Student: The target is WcaF, a colanic acid biosynthesis acetyltransferase from Bacteroides: MVRLFGAKIDWNVSLHPTVTIDYPWNLEMKDRSSLGEHCWAYAMASISIGKLSCIGKDVYLLTGSHDIEKNTFDLVTKPIVIGDGCWIATASTVLPNVTIGDYSVIGANSVVCKNVDSYCVVGGNPAKFIKKRIIKE

The starting binder is a nanobody, numbered sequentially along its chain: QVQLQESGGGLVQAGGSLRLSCAASGSISRARIMTWYRQAPGKQREWVATMYGPRVIFYASSVEGRFTLSRDNAKNTVYLQMNSLKPEDTAVYYCNLPRGKNNYWGQGTQVTVSS

Folding the sequences together gives this model.
Amino acid sequence: MVRLFGAKIDWNVSLHPTVTIDYPWNLEMKDRSSLGEHCWAYAMASISIGKLSCIGKDVYLLTGSHDIEKNTFDLVTKPIVIGDGCWIATASTVLPNVTIGDYSVIGANSVVCKNVDSYCVVGGNPAKFIKKRIIKE
Amino acid sequence: QVQLQESGGGLVQAGGSLRLSCAASGSISRARIMTWYRQAPGKQREWVATMYGPRVIFYASSVEGRFTLSRDNAKNTVYLQMNSLKPEDTAVYYCNLPRGKNNYWGQGTQVTVSS
């Protein structure tokens, strides 16, 4: 495990040079995980990416939003947890306080605002369940 | 240090359009989050729209379909195009740049929509 700008990065992690990481000390990427071109890890709260998870091009991981219930709209932050073996397809956005269970797939151009169970394929804006992911041996 | 200046407000008839600008000084090129709020007299400040990076934009339901948020990174400026304006859109409009624990606010620009 190595640190890159304070992030906890296991060896064999693929991190494209065009990735933007804010607050990298809150980012953890486990073995064989990857962030593709132009991804944005906005880690005001912790972002954890499990082993073997592939984060596609232009994916935004947003741990912060404004508190719309207050007249000042103060910044509110909550973590994102991406499990092992996930595939988050191109141009998807993951919102604060989302856990994506192991071996799940987020379809392209999706907005994930709720937890995703393990072995699920979800997609759309907002992302909805499509089908169970079946992994052939 | 960043300073924000709103402009483009004014008086307009219902159904009309205005384009607000939020110009920033200092180093906000690639500013990652820019937000518009509004406050009518005697009311709490209301969220209008937020831009996350160049691609992801969220709108309050009261303005979705009528307002469009955009940016020009070369000019360090964010725009709010307001179409199909209604009297209830009358407010002082503020842009905001949250940056870590700091929130940068402009002085606001008045929008008045007459019936």

Where does it sit?

Tutor: Mostly on the target's strands and adjoining loops. Its CDR1 meets target W40 and Y42, CDR2 reaches target D58, Y60, L62 and T93, CDR3 touches target Y23, and the framework meets target H66, I68 and F73. All structures and binding effects here are computed, not measured. Each variant is compared with the baseline, the best design so far.

Student: Binder R32 in CDR1 rests against target W40, while K101 in CDR3 has no lasting contact. True or false: R32S with K101R strengthens binding.

Tutor: False; predicted binding is essentially unchanged, so the baseline stays. S32 only grazes target W40, and R101 finds no partner. Binder A31 settles against target T20 and W40, but Y52 loses a hydrogen bond to target G64, so gains and losses may cancel.

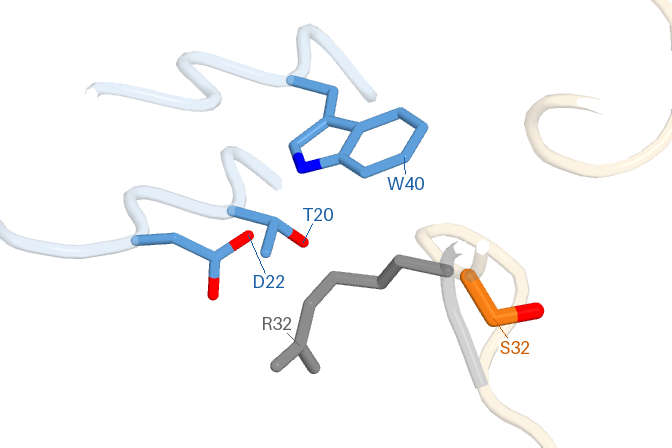
R32S near target T20, D22 and W40, with the old side chain gray, the new one orange and target residues blue. Here and below, any dashes link polar atoms that lie close in one sampled model; some don't hold up in repeat predictions, and the text doesn't count them.

Student: Binder P54 in CDR2 just brushes target Y60. If I introduce P54I along with R32S, taking that arginine off target W40, does binding go down?

Tutor: No, it is predicted to go up, and this becomes the baseline. The I54 backbone hydrogen-bonds to target Y60, binder R30 forms a salt bridge with target D58, and A31 again meets target T20 and W40. Replacing proline frees a backbone NH, which may help.

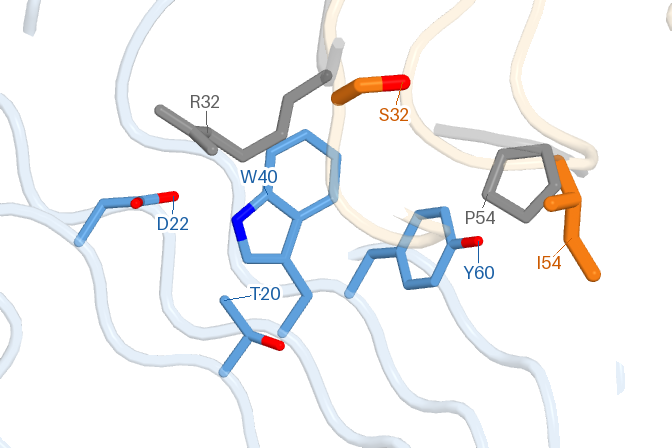
R32S and P54I with target T20, D22, W40 and Y60.

Student: Binder S32 skims target W40, and Y52 in CDR2 lies against target W40, L62 and S65. How would you characterise the impact of S32L with Y52M?

Tutor: The modelled bound state is destabilised. L32 makes no lasting contact. M52 reaches target W40, Y42 and L62, but binder V56 and F58 lose target T93 and L95. A flexible chain may support CDR2 less well than a ring.

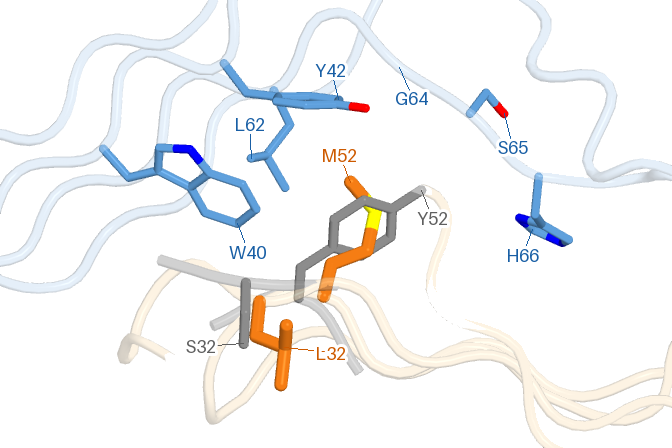
Y52M and S32L with target W40, Y42, L62 and S65.

Student: Binder I33 in CDR1 nestles against target W40 and Y42. How would I33L, with S32M and Y52L at those same two positions, change the interaction?

Tutor: It would weaken it greatly, by prediction. The model cannot place the binder reliably, so there are no new contacts to read. Staying hydrophobic at 33 and 52 may not be enough if the shape changes.

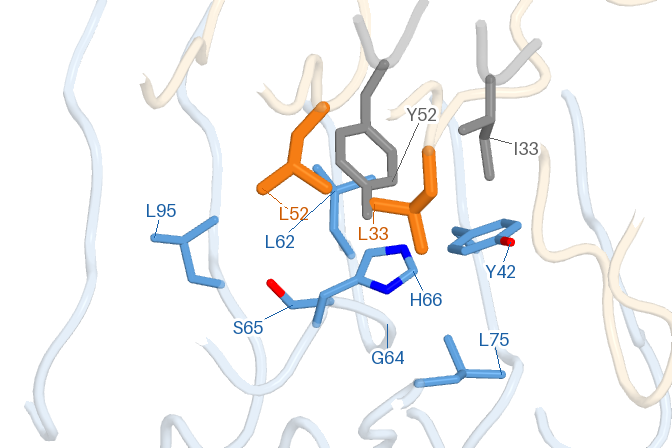
Y52L and I33L with target Y42, L62, S65 and H66.

Student: Binder I54 has its backbone bond to target Y60. R55 lies against target Y60 and A91, hydrogen-bonding to T93 and the backbones of D58, A91 and S92. True or false: I54L with R55L strengthens binding.

Tutor: False; predicted binding gets much weaker, with no trustworthy placement. Leucine's side chain cannot hydrogen-bond, so losing polarity at 55 is a plausible cause, though I54L could contribute.

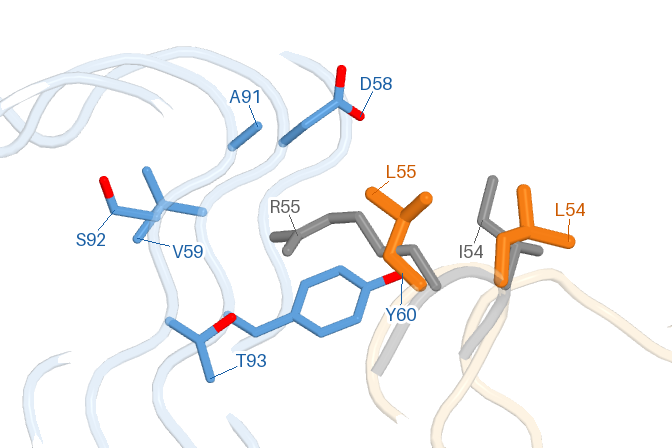
R55L and I54L overlaid on the baseline's pose, with target D58, Y60, A91, S92 and T93.

Student: Binder A31 touches target T20 and W40, I54 bonds to target Y60, and N102 in CDR3 has no regular partner. If I introduce A31S, I54P and N102S, does binding go down?

Tutor: Yes, it drops in the prediction. S31 adds a hydrogen bond to target T20 and S102 stays unengaged, while P54 loses the backbone bond to target Y60. That fits the earlier gain on removing this proline, without isolating it.

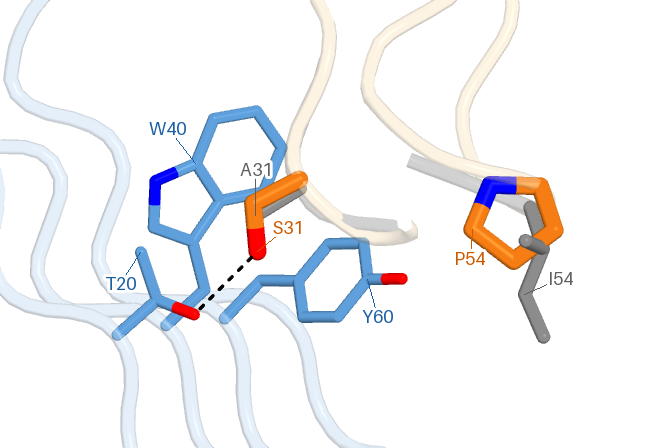
A31S and I54P with target T20, W40 and Y60.

Student: Binder V56 in CDR2 leans on target Y60 and T93, and P98 in CDR3 holds nothing steadily. What is the impact of V56T with P98E on the bound state?

Tutor: It is greatly stabilised in the model, giving a new baseline. Threonine is shaped like valine but carries a hydroxyl, and T56 hydrogen-bonds to target T93. E98 only brushes target Y42 and H66, yet neighbouring R99 gains a salt bridge with target D22, perhaps because the loop is freer without proline. Binder R55 also bonds to target Y60. Either swap, or both, could be responsible.

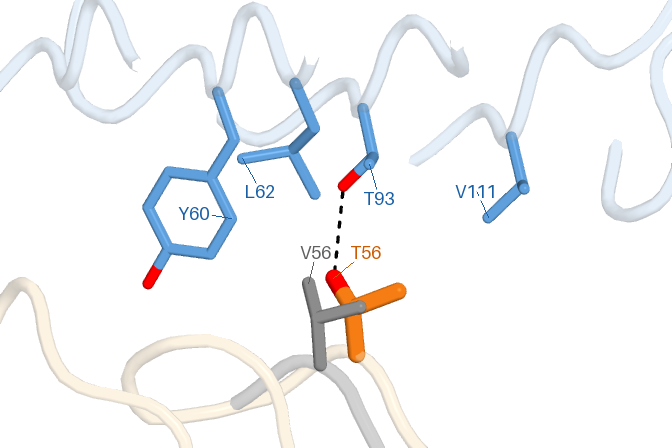
V56T with target Y60, L62, T93 and V111.

Student: Binder K101 now rests on target Y23, while N103 has no stable contact. How would K101R with N103G change the interaction?

Tutor: It likely wouldn't change it, the predictions say, so the baseline stays. The R101 backbone bonds to target Y23 and binder G100 to target Y42, but R55 loses its bond to target Y60. G103 stays unengaged. This looks like an even trade.

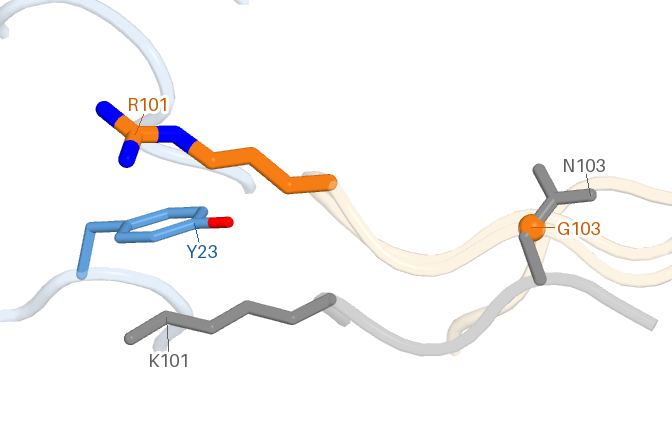
K101R and N103G with target Y23.

Student: Binder R30 touches target H38 and pairs with D58. Y52 now contacts target L62 and hydrogen-bonds to S65 and H66, while G53 grazes target W40 and Y60. True or false: R30D, Y52H and G53Y together strengthen binding.

Tutor: False; binding is predicted to be far weaker, and the complex is too uncertain to inspect. Aspartate could repel target D58, histidine has less reach than tyrosine, and a ring at 53 may not fit.

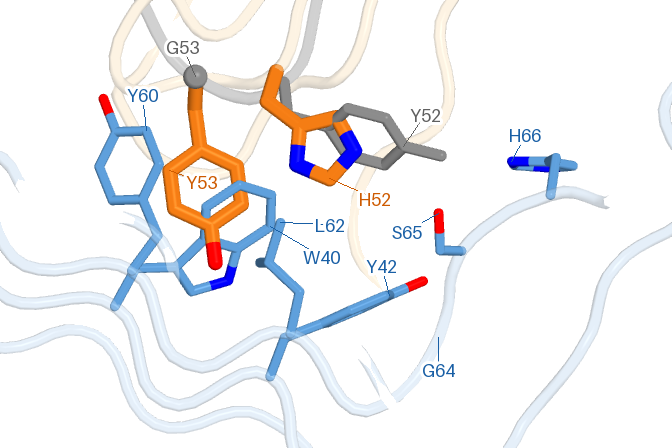
Y52H and G53Y overlaid on the baseline's pose, with target W40, Y60, L62, S65 and H66.

Student: Binder S32 lightly touches target W40, as E98 does target Y42 and H66. So if I introduce S32R and E98D, does binding go down?

Tutor: Yes, predicted binding drops. R32 still only skims target W40, and the shorter D98 loses touch. The salt bridge with target D22 passes from binder R99 to K101, suggesting a less favorable CDR3 arrangement, though either swap may be responsible.

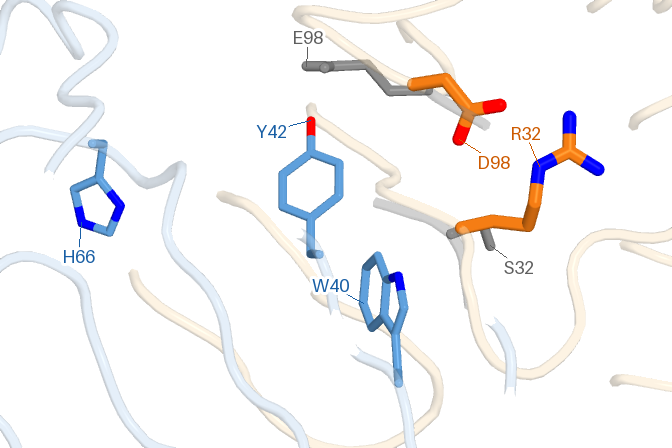
S32R and E98D with target W40, Y42 and H66.

Student: Binder G53 sits beside target W40 and Y60, and R99 pairs with target D22. How would you characterise the impact of G53S with R99K?

Tutor: The computed bound state is severely destabilised, with no dependable arrangement. Lysine keeps the charge but lacks arginine's broad hydrogen-bonding tip. Even serine might crowd position 53, or resist a backbone shape that glycine allows.

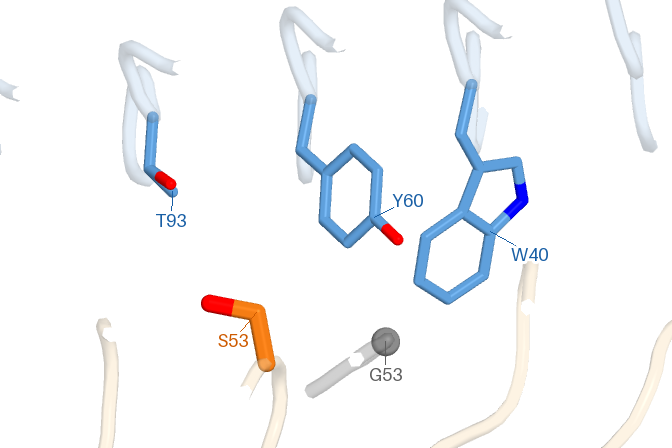
G53S with target W40, Y60 and T93.

Student: How would R30N with G53L change the interaction, with binder R30 at target H38 and D58, and G53 by target W40 and Y60?

Tutor: It is expected to weaken it sharply, and the binder's position becomes uncertain. Asparagine cannot form the salt bridge, and leucine may be too bulky beside those target rings.

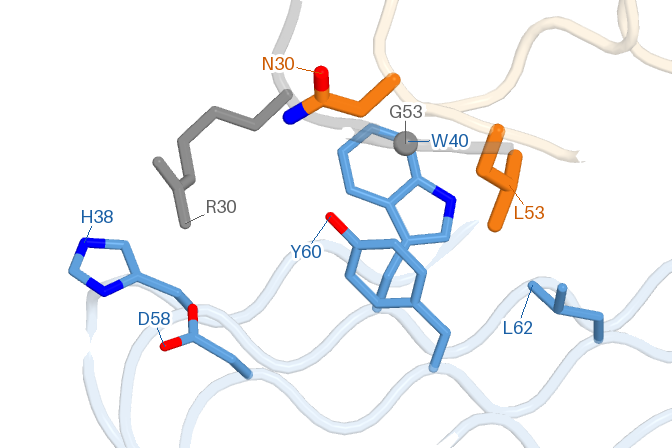
R30N and G53L with target H38, W40, D58 and Y60.

Student: Binder T50 in CDR2 sits against target F73, and Y52 spans target L62, S65 and H66. True or false: T50R with Y52N strengthens binding.

Tutor: False; modelled binding gets much weaker. R50 trades target F73 for a hydrogen bond to H66. N52 keeps target L62 but loses the bonds to S65 and H66, probably being too short. Binder R55 also loses its bond to target T93.

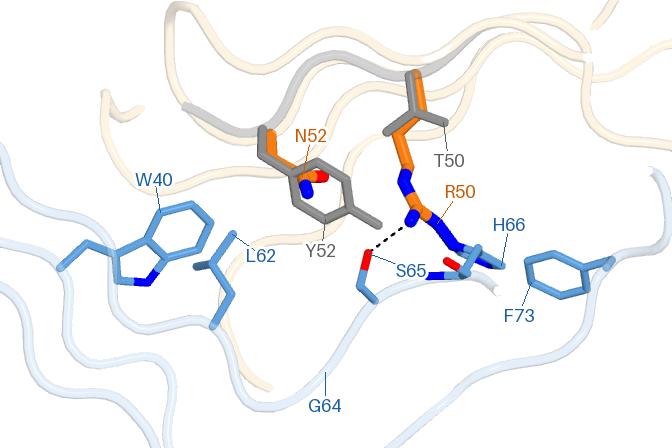
Y52N and T50R with target L62, S65, H66 and F73.

Student: Binder F58 lies against target L95, G53 borders target W40 and Y60, and R99 pairs with target D22. If I introduce G53E, F58L and R99D, does binding go down?

Tutor: Yes, the prediction falls steeply and gives no credible complex. D99 would face a like charge at target D22, E53 adds bulk and charge, and L58 offers less hydrophobic surface. Any of these could matter.

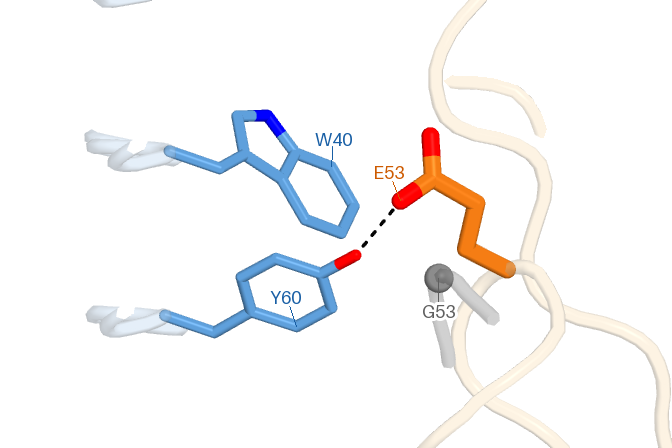
G53E with target W40 and Y60.

Student: Binder A31 touches target T20 and W40, and Y52 holds target L62, S65 and H66. What do A31Y and Y52R do to the bound state?

Tutor: They strongly destabilise it in the model, leaving the placement unresolved. Tyrosine may overfill alanine's space, and arginine would bring charge next to hydrophobic target L62.

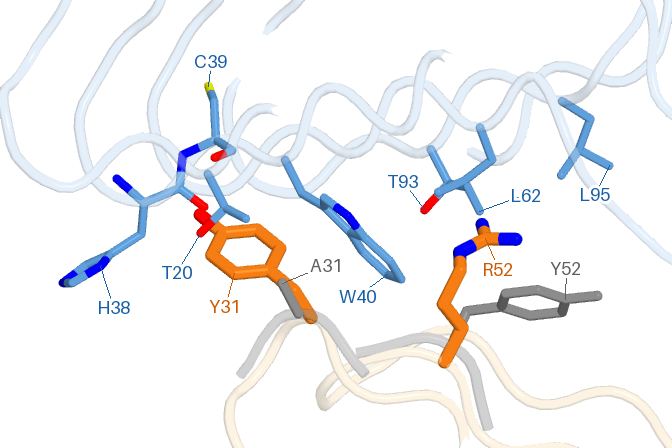
Y52R and A31Y overlaid on the baseline's pose, with target T20, W40 and L62.

Student: Binder R55 bonds to target D58, Y60, A91, S92 and T93, K101 rests on target Y23, and N102 has no regular partner. How would R55H, K101R and N102S change the interaction?

Tutor: They are predicted to strengthen it, making this the baseline. H55 keeps hydrogen bonds to target Y60 and the D58 backbone, and still lies against Y60 and A91, but gives up the other bonds. R101 stays on target Y23, S102 is unengaged, and binder R30 gains a hydrogen bond to target H38. A compact polar ring may suit 55, but the contacts don't clearly explain the gain, and no swap is isolated.

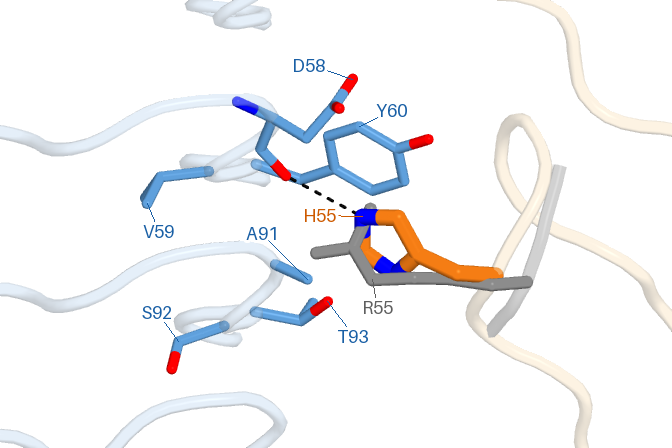
R55H with target D58, Y60, A91, S92 and T93.

Student: Which design comes out best overall?

Tutor: That one, predicted to bind far better than the start. It carries R32S, P54I, R55H, V56T, P98E, K101R and N102S: QVQLQESGGGLVQAGGSLRLSCAASGSISRASIMTWYRQAPGKQREWVATMYGIHTIFYASSVEGRFTLSRDNAKNTVYLQMNSLKPEDTAVYYCNLERGRSNYWGQGTQVTVSS

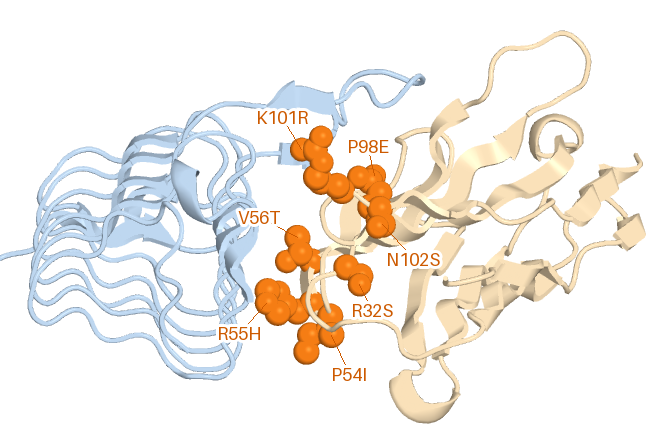
The final complex, with the target pale blue, the binder pale orange and side chains that differ from the start as orange spheres.

Student: So what does this target want from a binder?

Tutor: The predictions favor a hydrophobic centre with well-placed polar partners. In CDR2, that means tyrosine at 52 for target L62, S65 and H66, glycine at 53, and a backbone at 54 free to bond with target Y60. Position 55 suits a hydrogen-bonding side chain such as histidine, and 56 a threonine facing target T93.

Binder A31 and I33 cover target W40, W47 and T50 meet target F73, and F58 lies against target I68, L95 and V111. Arginines at 30 and 99 pair with target D58 and D22, and small serine suffices at 32.

The predictions argue against replacing binder Y52 or G53, restoring proline at 54, putting leucine at 55, or facing the target's aspartates with acids. Each of those came with other swaps, so they are patterns rather than isolated effects.